# Mutating an antibody Fv against the ribonuclease P protein

Target, the protein component of ribonuclease P from Bacteroidota: MRFTFSKDEKLTSSKLFDAIHKEGKTLKSFPFSVRFIDASLEAAVERQIAVVVPKRSIKSAVHRNTLKRQMRELYRLNRHRIKGPSQQQAWSLRYLGNRLNDYAFLEEGFLKLIQSYNTYYEELSSKKLG

Starting Fv, with heavy (HC) and light (LC) variable domains: VH: QVQLQQSGPRLVRPSQTLSLTCAISGDSDSIRGYYWSWIRQSPSRGLEWLGRTYLGSSGLNDYAVSVKSRITVNPDTSRNQFTLQLNSVTPEDTALYYCARTPDLLDDGDLDYWGQGTLVTVSS VL: QSALTQPASVSGSPGQSITISCTGTSSDVGEYLWFSWYQQHPDKAPKVLLYDDSKRASGVSSRFSGSKSGNTASLTISGLQAEDQADYHCSSYARNNEYVFGGGTKLTVL

Folding the sequences together gives this model.
Amino acid sequence: MRFTFSKDEKLTSSKLFDAIHKEGKTLKSFPFSVRFIDASLEAAVERQIAVVVPKRSIKSAVHRNTLKRQMRELYRLNRHRIKGPSQQQAWSLRYLGNRLNDYAFLEEGFLKLIQSYNTYYEELSSKKLG
Amino acid sequence: QVQLQQSGPRLVRPSQTLSLTCAISGDSDSIRGYYWSWIRQSPSRGLEWLGRTYLGSSGLNDYAVSVKSRITVNPDTSRNQFTLQLNSVTPEDTALYYCARTPDLLDDGDLDYWGQGTLVTVSS
Amino acid sequence: QSALTQPASVSGSPGQSITISCTGTSSDVGEYLWFSWYQQHPDKAPKVLLYDDSKRASGVSSRFSGSKSGNTASLTISGLQAEDQADYHCSSYARNNEYVFGGGTKLTVL
Repeated sequence: MRFTFSKDEKLTSSKLFDAIHKEGKTLKSFPFSVRFIDASLEAAVERQIAVVVPKRSIKSAVHRNTLKRQMRELYRLNRHRIKGPSQQQAWSLRYLGNRLNDYAFLEEGFLKLIQSYNTYYEELSSKKLG
Repeated sequence: QVQLQQSGPRLVRPSQTLSLTCAISGDSDSIRGYYWSWIRQSPSRGLEWLGRTYLGSSGLNDYAVSVKSRITVNPDTSRNQFTLQLNSVTPEDTALYYCARTPDLLDDGDLDYWGQGTLVTVSS
Repeated sequence: QSALTQPASVSGSPGQSITISCTGTSSDVGEYLWFSWYQQHPDKAPKVLLYDDSKRASGVSSRFSGSKSGNTASLTISGLQAEDQADYHCSSYARNNEYVFGGGTKLTVL
């Protein structure tokens, strides 16, 4: 099953970007990190996501666009695995590497990022139940 | 607050497995939901992070590349402890070994609680 | 060789400010992220001073401050005191989900 990355799932609000930077929670799984915050989104989606490939890390614009495309593909193919809270969220997914990597390496890192995210909320729920 | 108490043999023969245990006491909410690491220190290499394990509902591990083929860090959430196993040791594995708490999955903070240290000598 | 380079030693007088540097040395640099600093007195475990480049750990004096520029982190100790005499270690999050340490800096208070 393949779907395009919906416009409704794209994070474009500068206010939400600022909030993520200032107050966001961070999870890391090389070569990715994600910062995220609870947010009320105007679109009827679970989350809006921005992919970030820093120019400082990847000098080539062609390479940055390649990585962004791969990161969006990883999200589209794996978003069904995300088991976070029902509260809508805004995500900033950042590439931490200084070069291209093969897709298998990127996929492994992204799946572990999802596992860490799911584990965080599973553990949070467990602590509240006592 | 938590306290970390290390135990295990202090002399290990070359080619054998180095095994250490870190027992954690304190408030359960300060133990569960965190990563727990092994770090070693030697005059020649300084401090080296070896790996970590998660104590909680899921098993998550990360290992340093330099030891990845020989190391296992095992959680025991029910006993509030975790172990280090380092296989096929050589004299270069002689070091002062520490266990420590690392930040939770959000990585907000760093190694804030440390064990007392265990000097392990690898010698025939 | 350590992936992070620190000076072997520094010295200062009581009341002075001193700075210890920590630099990522690999040509694959861009993967040294979120620096931390540890103080270690003789025969003691390290104690975290700073994390996330500049955030002070709980209970750490404001005399300790941190900054980062590129792949170089700096620890500054102001109003130097005799008890500041110790070894200081930097660390950073690196690729392969591992942490790396610098070689350490011995601070002598004269």

The site has two parts. The first two HC loops lie along a target helix running through Lys112, Thr119, Tyr120 and Glu123. CDR-H3 reaches from that helix to the target strand bearing Lys25 to Ser29, while the LC covers target Lys28, Phe30 and the loop from Leu96 to Arg99.

Binder residues are labelled HC or LC and numbered sequentially along each chain. Each design is compared with its parent, the best design so far. All structures and changes in binding are computed predictions, not measurements.

## 1. HC Leu60

With asparagine in place of HC Leu60, predicted affinity is much lower. The leucine, in CDR-H2, rests against target Gln115 and Thr119. The mutant cannot be placed reliably on the target, but a polar amide probably substitutes poorly for this nonpolar contact.

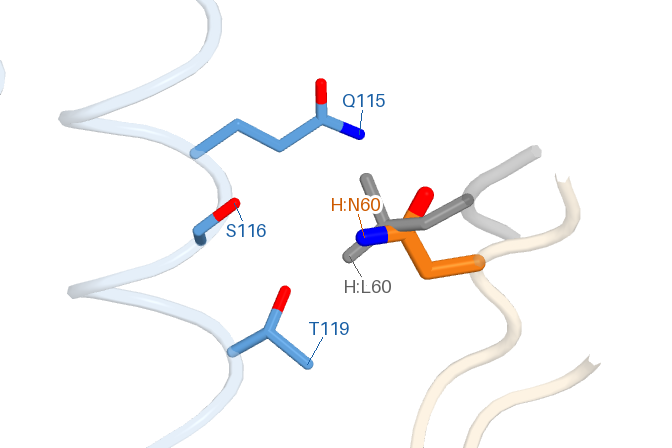
Asparagine (orange) in place of HC Leu60 (gray), with target Gln115, Ser116 and Thr119 in blue. Here and below, any dashes link polar atoms that lie close in one sampled model; the text counts only contacts that most of the models share.

## 2. HC Gly56

Histidine in place of HC Gly56 gives a far poorer predicted binder. The glycine only grazes target Glu123, and the mutant's binding position is uncertain. CDR-H2 may lack room for a ring here, or may need glycine's backbone flexibility.

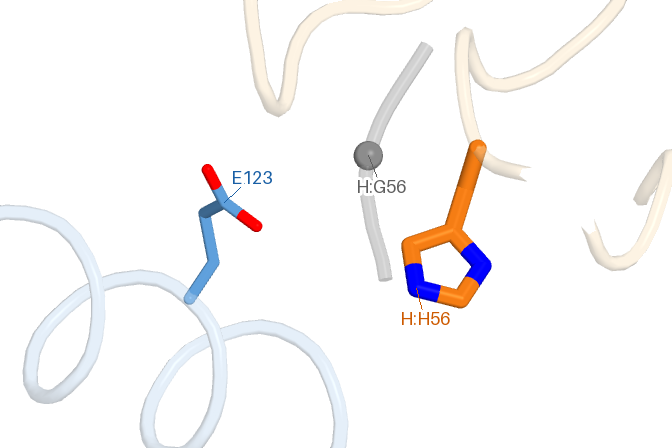
Histidine in place of HC Gly56, overlaid on the parent's pose near target Glu123.

## 3. HC Gly33

The design with tyrosine in place of HC Gly33 is predicted to bind much more weakly. This CDR-H1 glycine also brushes target Glu123. No dependable model of the mutant complex emerges, so crowding against the helix is only a possible cause.

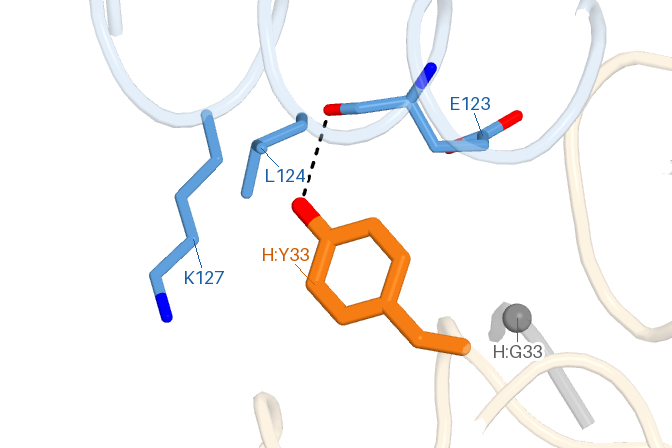
Tyrosine in place of HC Gly33, with target Glu123, Leu124 and Lys127.

## 4. HC Leu60

Threonine in place of HC Leu60 comes out behind in the prediction. Its contacts cannot be assigned with confidence. Both threonine and asparagine are smaller and more polar than leucine, which suggests that target Gln115 and Thr119 are best covered by a sizeable aliphatic group.

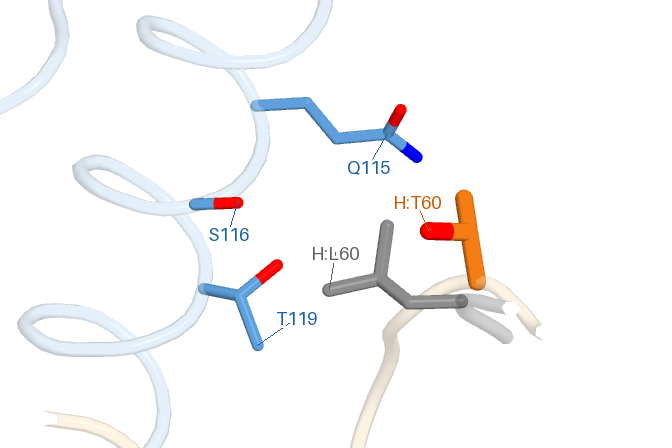
Threonine in place of HC Leu60, with target Gln115, Ser116 and Thr119.

## 5. HC Tyr54 and LC Val29, Glu31 and Asn97

This design has leucine in place of HC Tyr54, tyrosine in place of LC Val29, methionine in place of LC Glu31 and isoleucine in place of LC Asn97. It is expected to be a far weaker binder.

In the parent, HC Tyr54 lies on target Thr119, LC Glu31 forms a salt bridge with target Arg99, and LC Asn97 hydrogen-bonds to the backbone of target Phe30. LC Val29 makes no consistent contact. Methionine and isoleucine cannot reproduce those polar links, but with four mutations and no reliable pose, the cause remains open.

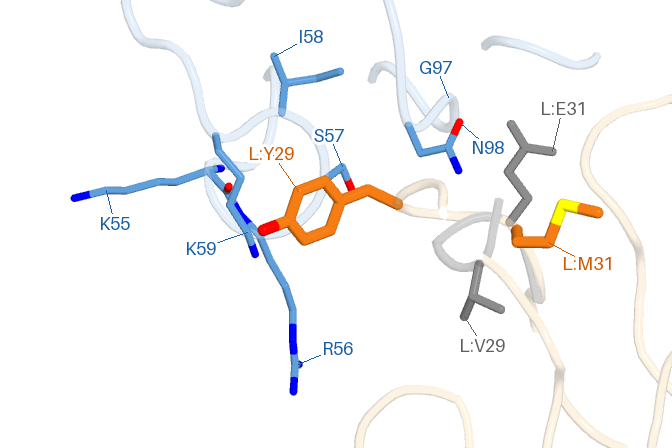
Methionine in place of LC Glu31 and tyrosine in place of LC Val29, overlaid on the parent's pose with target Lys55 to Lys59, Gly97 and Asn98.

## 6. HC Leu105

Predicted affinity is much lower with tyrosine in place of HC Leu105. The CDR-H3 leucine sits against target Tyr120, while the mutant has no well-defined placement. Tyrosine's length or its polar hydroxyl may be hard to accommodate.

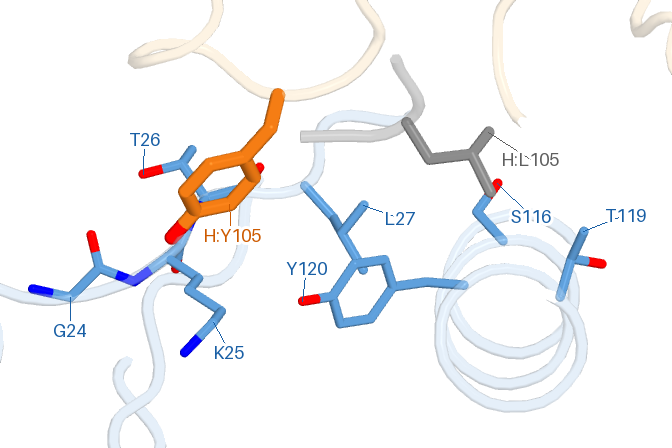
Tyrosine in place of HC Leu105, overlaid on the parent's pose with target Gly24 to Leu27, Ser116, Thr119 and Tyr120.

## 7. HC Leu105 and LC Asp28, Trp34 and Arg95

Here phenylalanine stands in place of HC Leu105, serine in place of LC Asp28, phenylalanine in place of LC Trp34 and lysine in place of LC Arg95. The design is a better predicted binder and becomes the parent.

HC Phe105 keeps the contact with target Tyr120 and adds Lys25, Thr26, Leu27 and Phe36, bridging helix and sheet. The LC mutations alter less. LC Phe34 still meets target Lys28 and Leu96, LC Ser28 remains peripheral, and LC Lys95 still lies on target Phe30 near the like-charged Arg99. A nonpolar ring without tyrosine's hydroxyl plausibly suits the HC 105 site, although its contribution is not isolated.

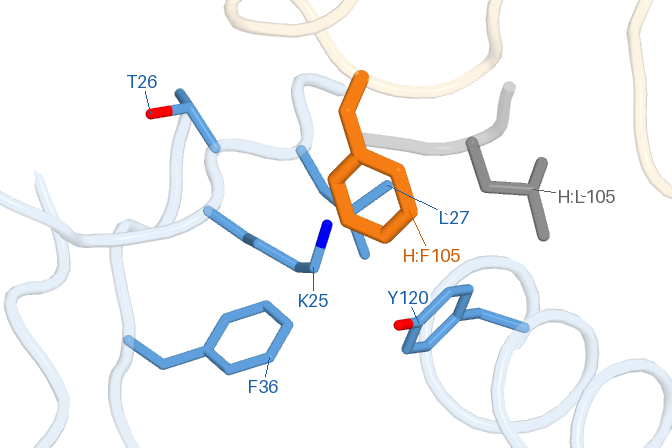
Phenylalanine in place of HC Leu105, with the previous parent overlaid on the new pose beside target Lys25, Thr26, Leu27, Phe36 and Tyr120.

## 8. LC Leu33

Tyrosine in place of LC Leu33 comes out far behind in the prediction. The leucine makes a hydrophobic contact with target Leu96. The mutant's pose is uncertain, but a longer, rigid side chain may not fit the same space.

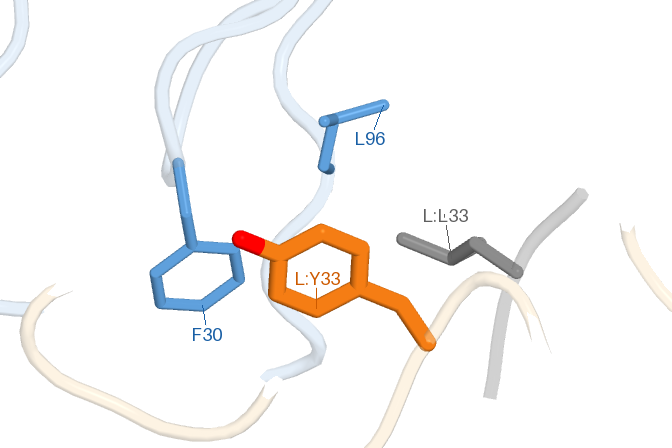
Tyrosine in place of LC Leu33, with target Phe30 and Leu96.

## 9. HC Gly33

With arginine in place of HC Gly33, the Fv is predicted to bind more weakly. Arginine reaches target Tyr120 and Leu124, but brings a positive charge near target Lys127. HC Asp29 and Arg32 also lose their backbone hydrogen bonds with that lysine. Together with the tyrosine result, this suggests that bulk is unwelcome here, with repulsion perhaps adding to arginine's cost.

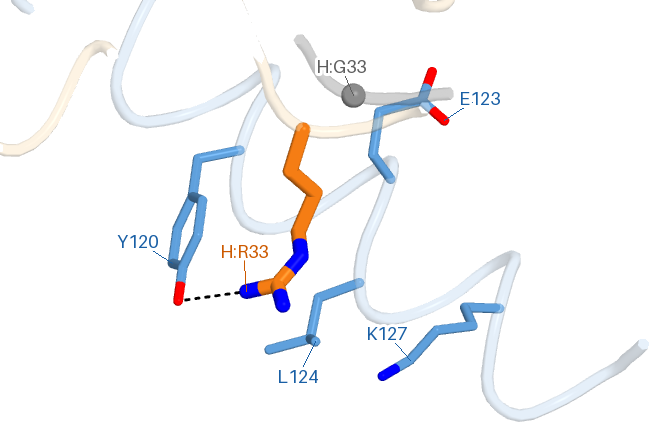
Arginine in place of HC Gly33, with target Tyr120, Glu123, Leu124 and Lys127.

## 10. HC Phe105

Tryptophan in place of HC Phe105 makes a much poorer predicted binder. It touches the same target residues, and the interface even gains hydrogen bonds to target Ser116 and Lys28, so the contacts do not explain the loss. Tryptophan, like tyrosine, may be too large or too polar for the space.

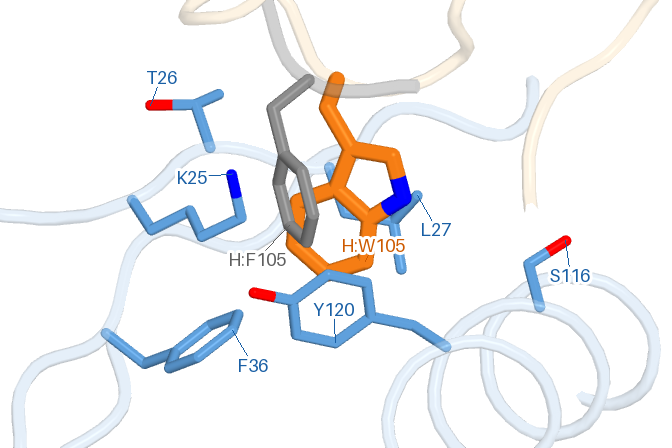
Tryptophan in place of HC Phe105, with target Lys25 to Leu27, Phe36, Ser116 and Tyr120.

## 11. HC Asp107 and LC Ser28, Tyr93 and Lys95

The mutations are isoleucine in place of HC Asp107, aspartate in place of LC Ser28, leucine in place of LC Tyr93 and arginine in place of LC Lys95. Predicted affinity is lower.

In the parent, HC Asp107 and LC Tyr93 hydrogen-bond to the target backbone at Thr26 and Phe30, respectively. Their aliphatic replacements lose these bonds and most of their contact. The pose shifts, LC Arg95 gains a hydrogen bond to target Asn101, and LC Asp28 just skims target Arg99. The lost bonds are a plausible cause, though the mutations' effects cannot be separated here.

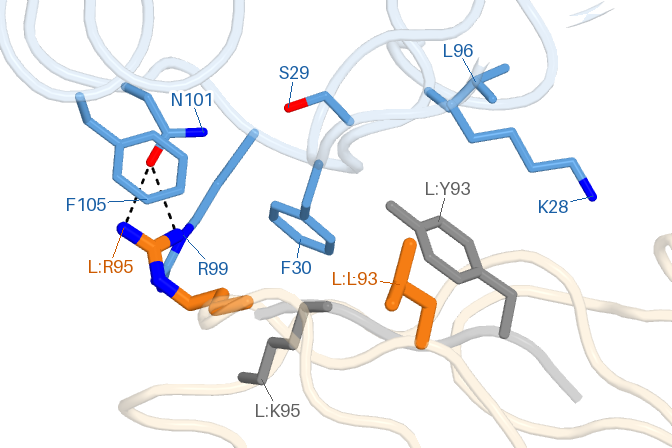
Arginine in place of LC Lys95 and leucine in place of LC Tyr93, with target residues including Lys28, Phe30, Arg99 and Asn101.

## 12. LC Ser28

On its own, aspartate in place of LC Ser28 is predicted to bind more tightly, and this design becomes the parent. The serine grazes target Asn98, whereas the restored aspartate has no lasting target contact. Elsewhere, LC Lys55 no longer sits near the like-charged target Arg35, so the benefit may be indirect. The loss in design 11 therefore probably lies with its other mutations.

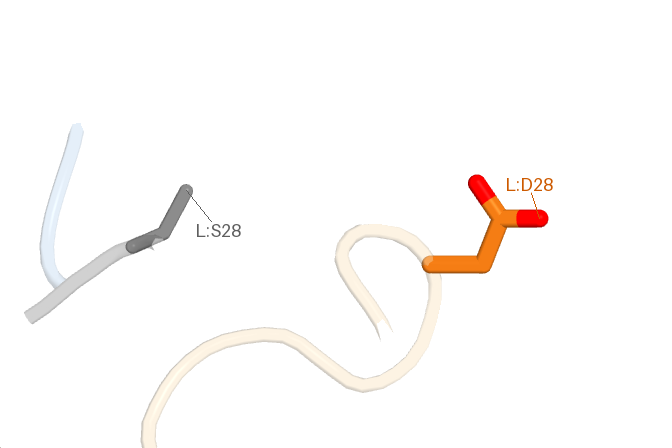
Aspartate in place of LC Ser28, with the previous parent overlaid on the new pose and no target residue close enough to draw.

## 13. LC Ala94

An Fv with tyrosine in place of LC Ala94 is expected to be a much weaker binder. Alanine lightly touches target Phe30, and tyrosine finds no steady partner. LC Asp52 gains a salt bridge to target Arg35, but LC Lys55 approaches that arginine again, and HC Leu106 loses its backbone hydrogen bond to target Thr26. The large ring may disturb how the whole Fv is seated.

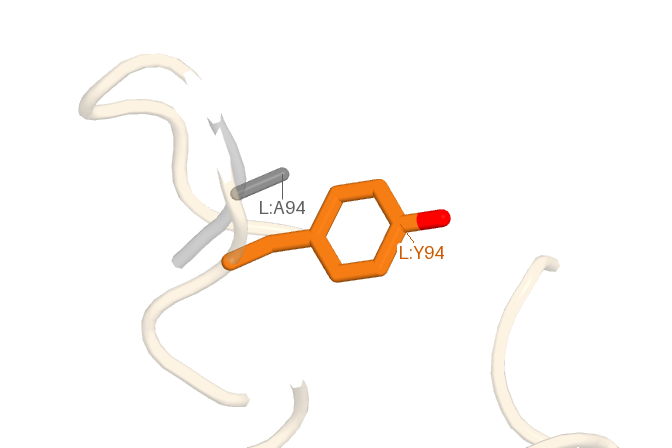
Tyrosine in place of LC Ala94, with no target residue near enough to show.

## 14. HC Asp104

Predicted affinity is higher with leucine in place of HC Asp104, and the mutation is carried forward. Aspartate hardly reaches target Leu27 and Tyr120, whereas leucine lies against both. Matching this hydrophobic patch with a nonpolar side chain apparently outweighs the loss of a backbone hydrogen bond between HC Arg32 and target Lys127.

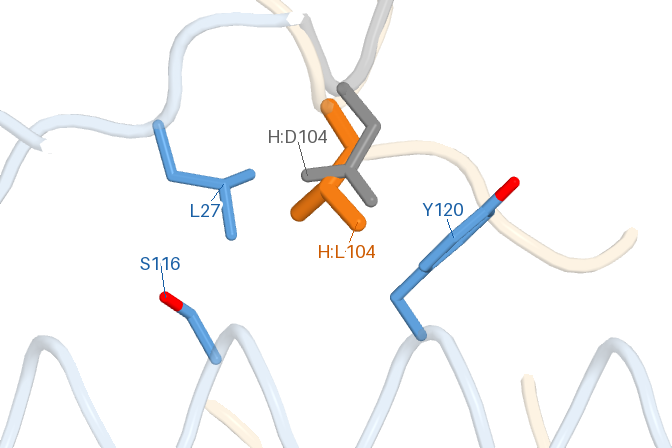
Leucine in place of HC Asp104, with target Leu27, Ser116 and Tyr120.

## 15. HC Asp29

Serine in place of HC Asp29 leaves predicted affinity about the same, and the parent is kept. Aspartate rests against target Lys127 and serine only brushes it, suggesting that this contact contributes little.

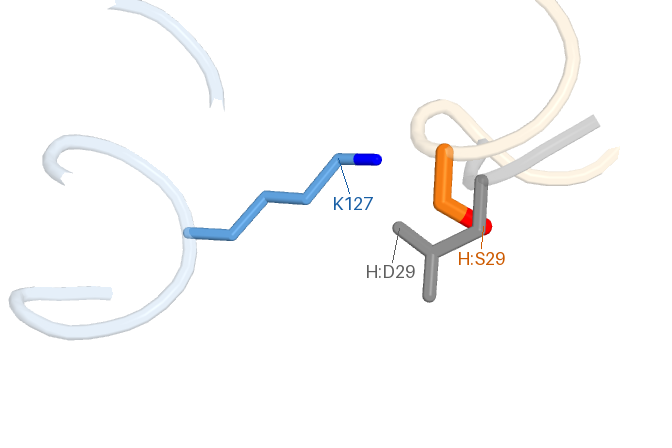
Serine in place of HC Asp29, with target Lys127.

## The resulting Fv

Design 14 is the best of the series and a far better predicted binder than the start. It differs from the start in having HC Leu104, HC Phe105, LC Phe34 and LC Lys95.

Final sequence: VH: QVQLQQSGPRLVRPSQTLSLTCAISGDSDSIRGYYWSWIRQSPSRGLEWLGRTYLGSSGLNDYAVSVKSRITVNPDTSRNQFTLQLNSVTPEDTALYYCARTPLFLDDGDLDYWGQGTLVTVSS VL: QSALTQPASVSGSPGQSITISCTGTSSDVGEYLFFSWYQQHPDKAPKVLLYDDSKRASGVSSRFSGSKSGNTASLTISGLQAEDQADYHCSSYAKNNEYVFGGGTKLTVL

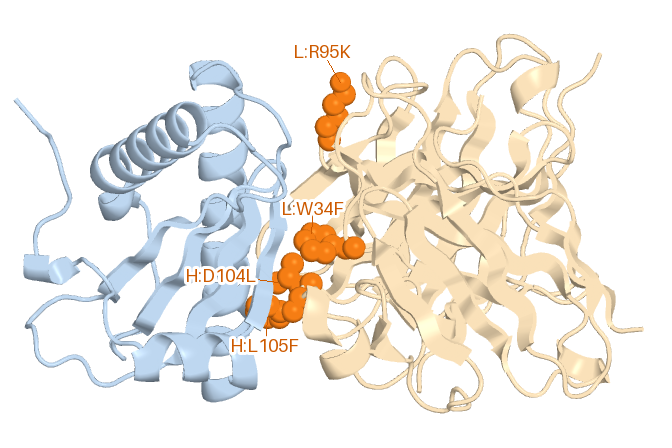
The final complex, with the target pale blue, the binder pale orange and the side chains that differ from the start as orange spheres.

## What this target wants from a binder

The predictions favor nonpolar CDR-H3 side chains against target Leu27, Phe36 and Tyr120, with leucine at HC 104 and phenylalanine at HC 105. Along the helix, they favor leucine at HC 60 and glycine at HC 33 and 56. Beside target Leu96, leucine is preferred to tyrosine at LC 33.

Polar links surround these contacts in the final model, although none is tested alone. HC Arg32, Asp62 and Asp107 form salt bridges with target Glu123, Lys112 and Arg35, respectively, and LC Tyr93 and Asn97 hydrogen-bond to the backbone of target Phe30.

The predictions disfavor tyrosine or tryptophan at HC 105, small polar residues at HC 60, and bulky side chains at HC 33, HC 56 or LC 94. Less directly, they also argue against trading the side chains that bond to the target's backbone for aliphatic ones.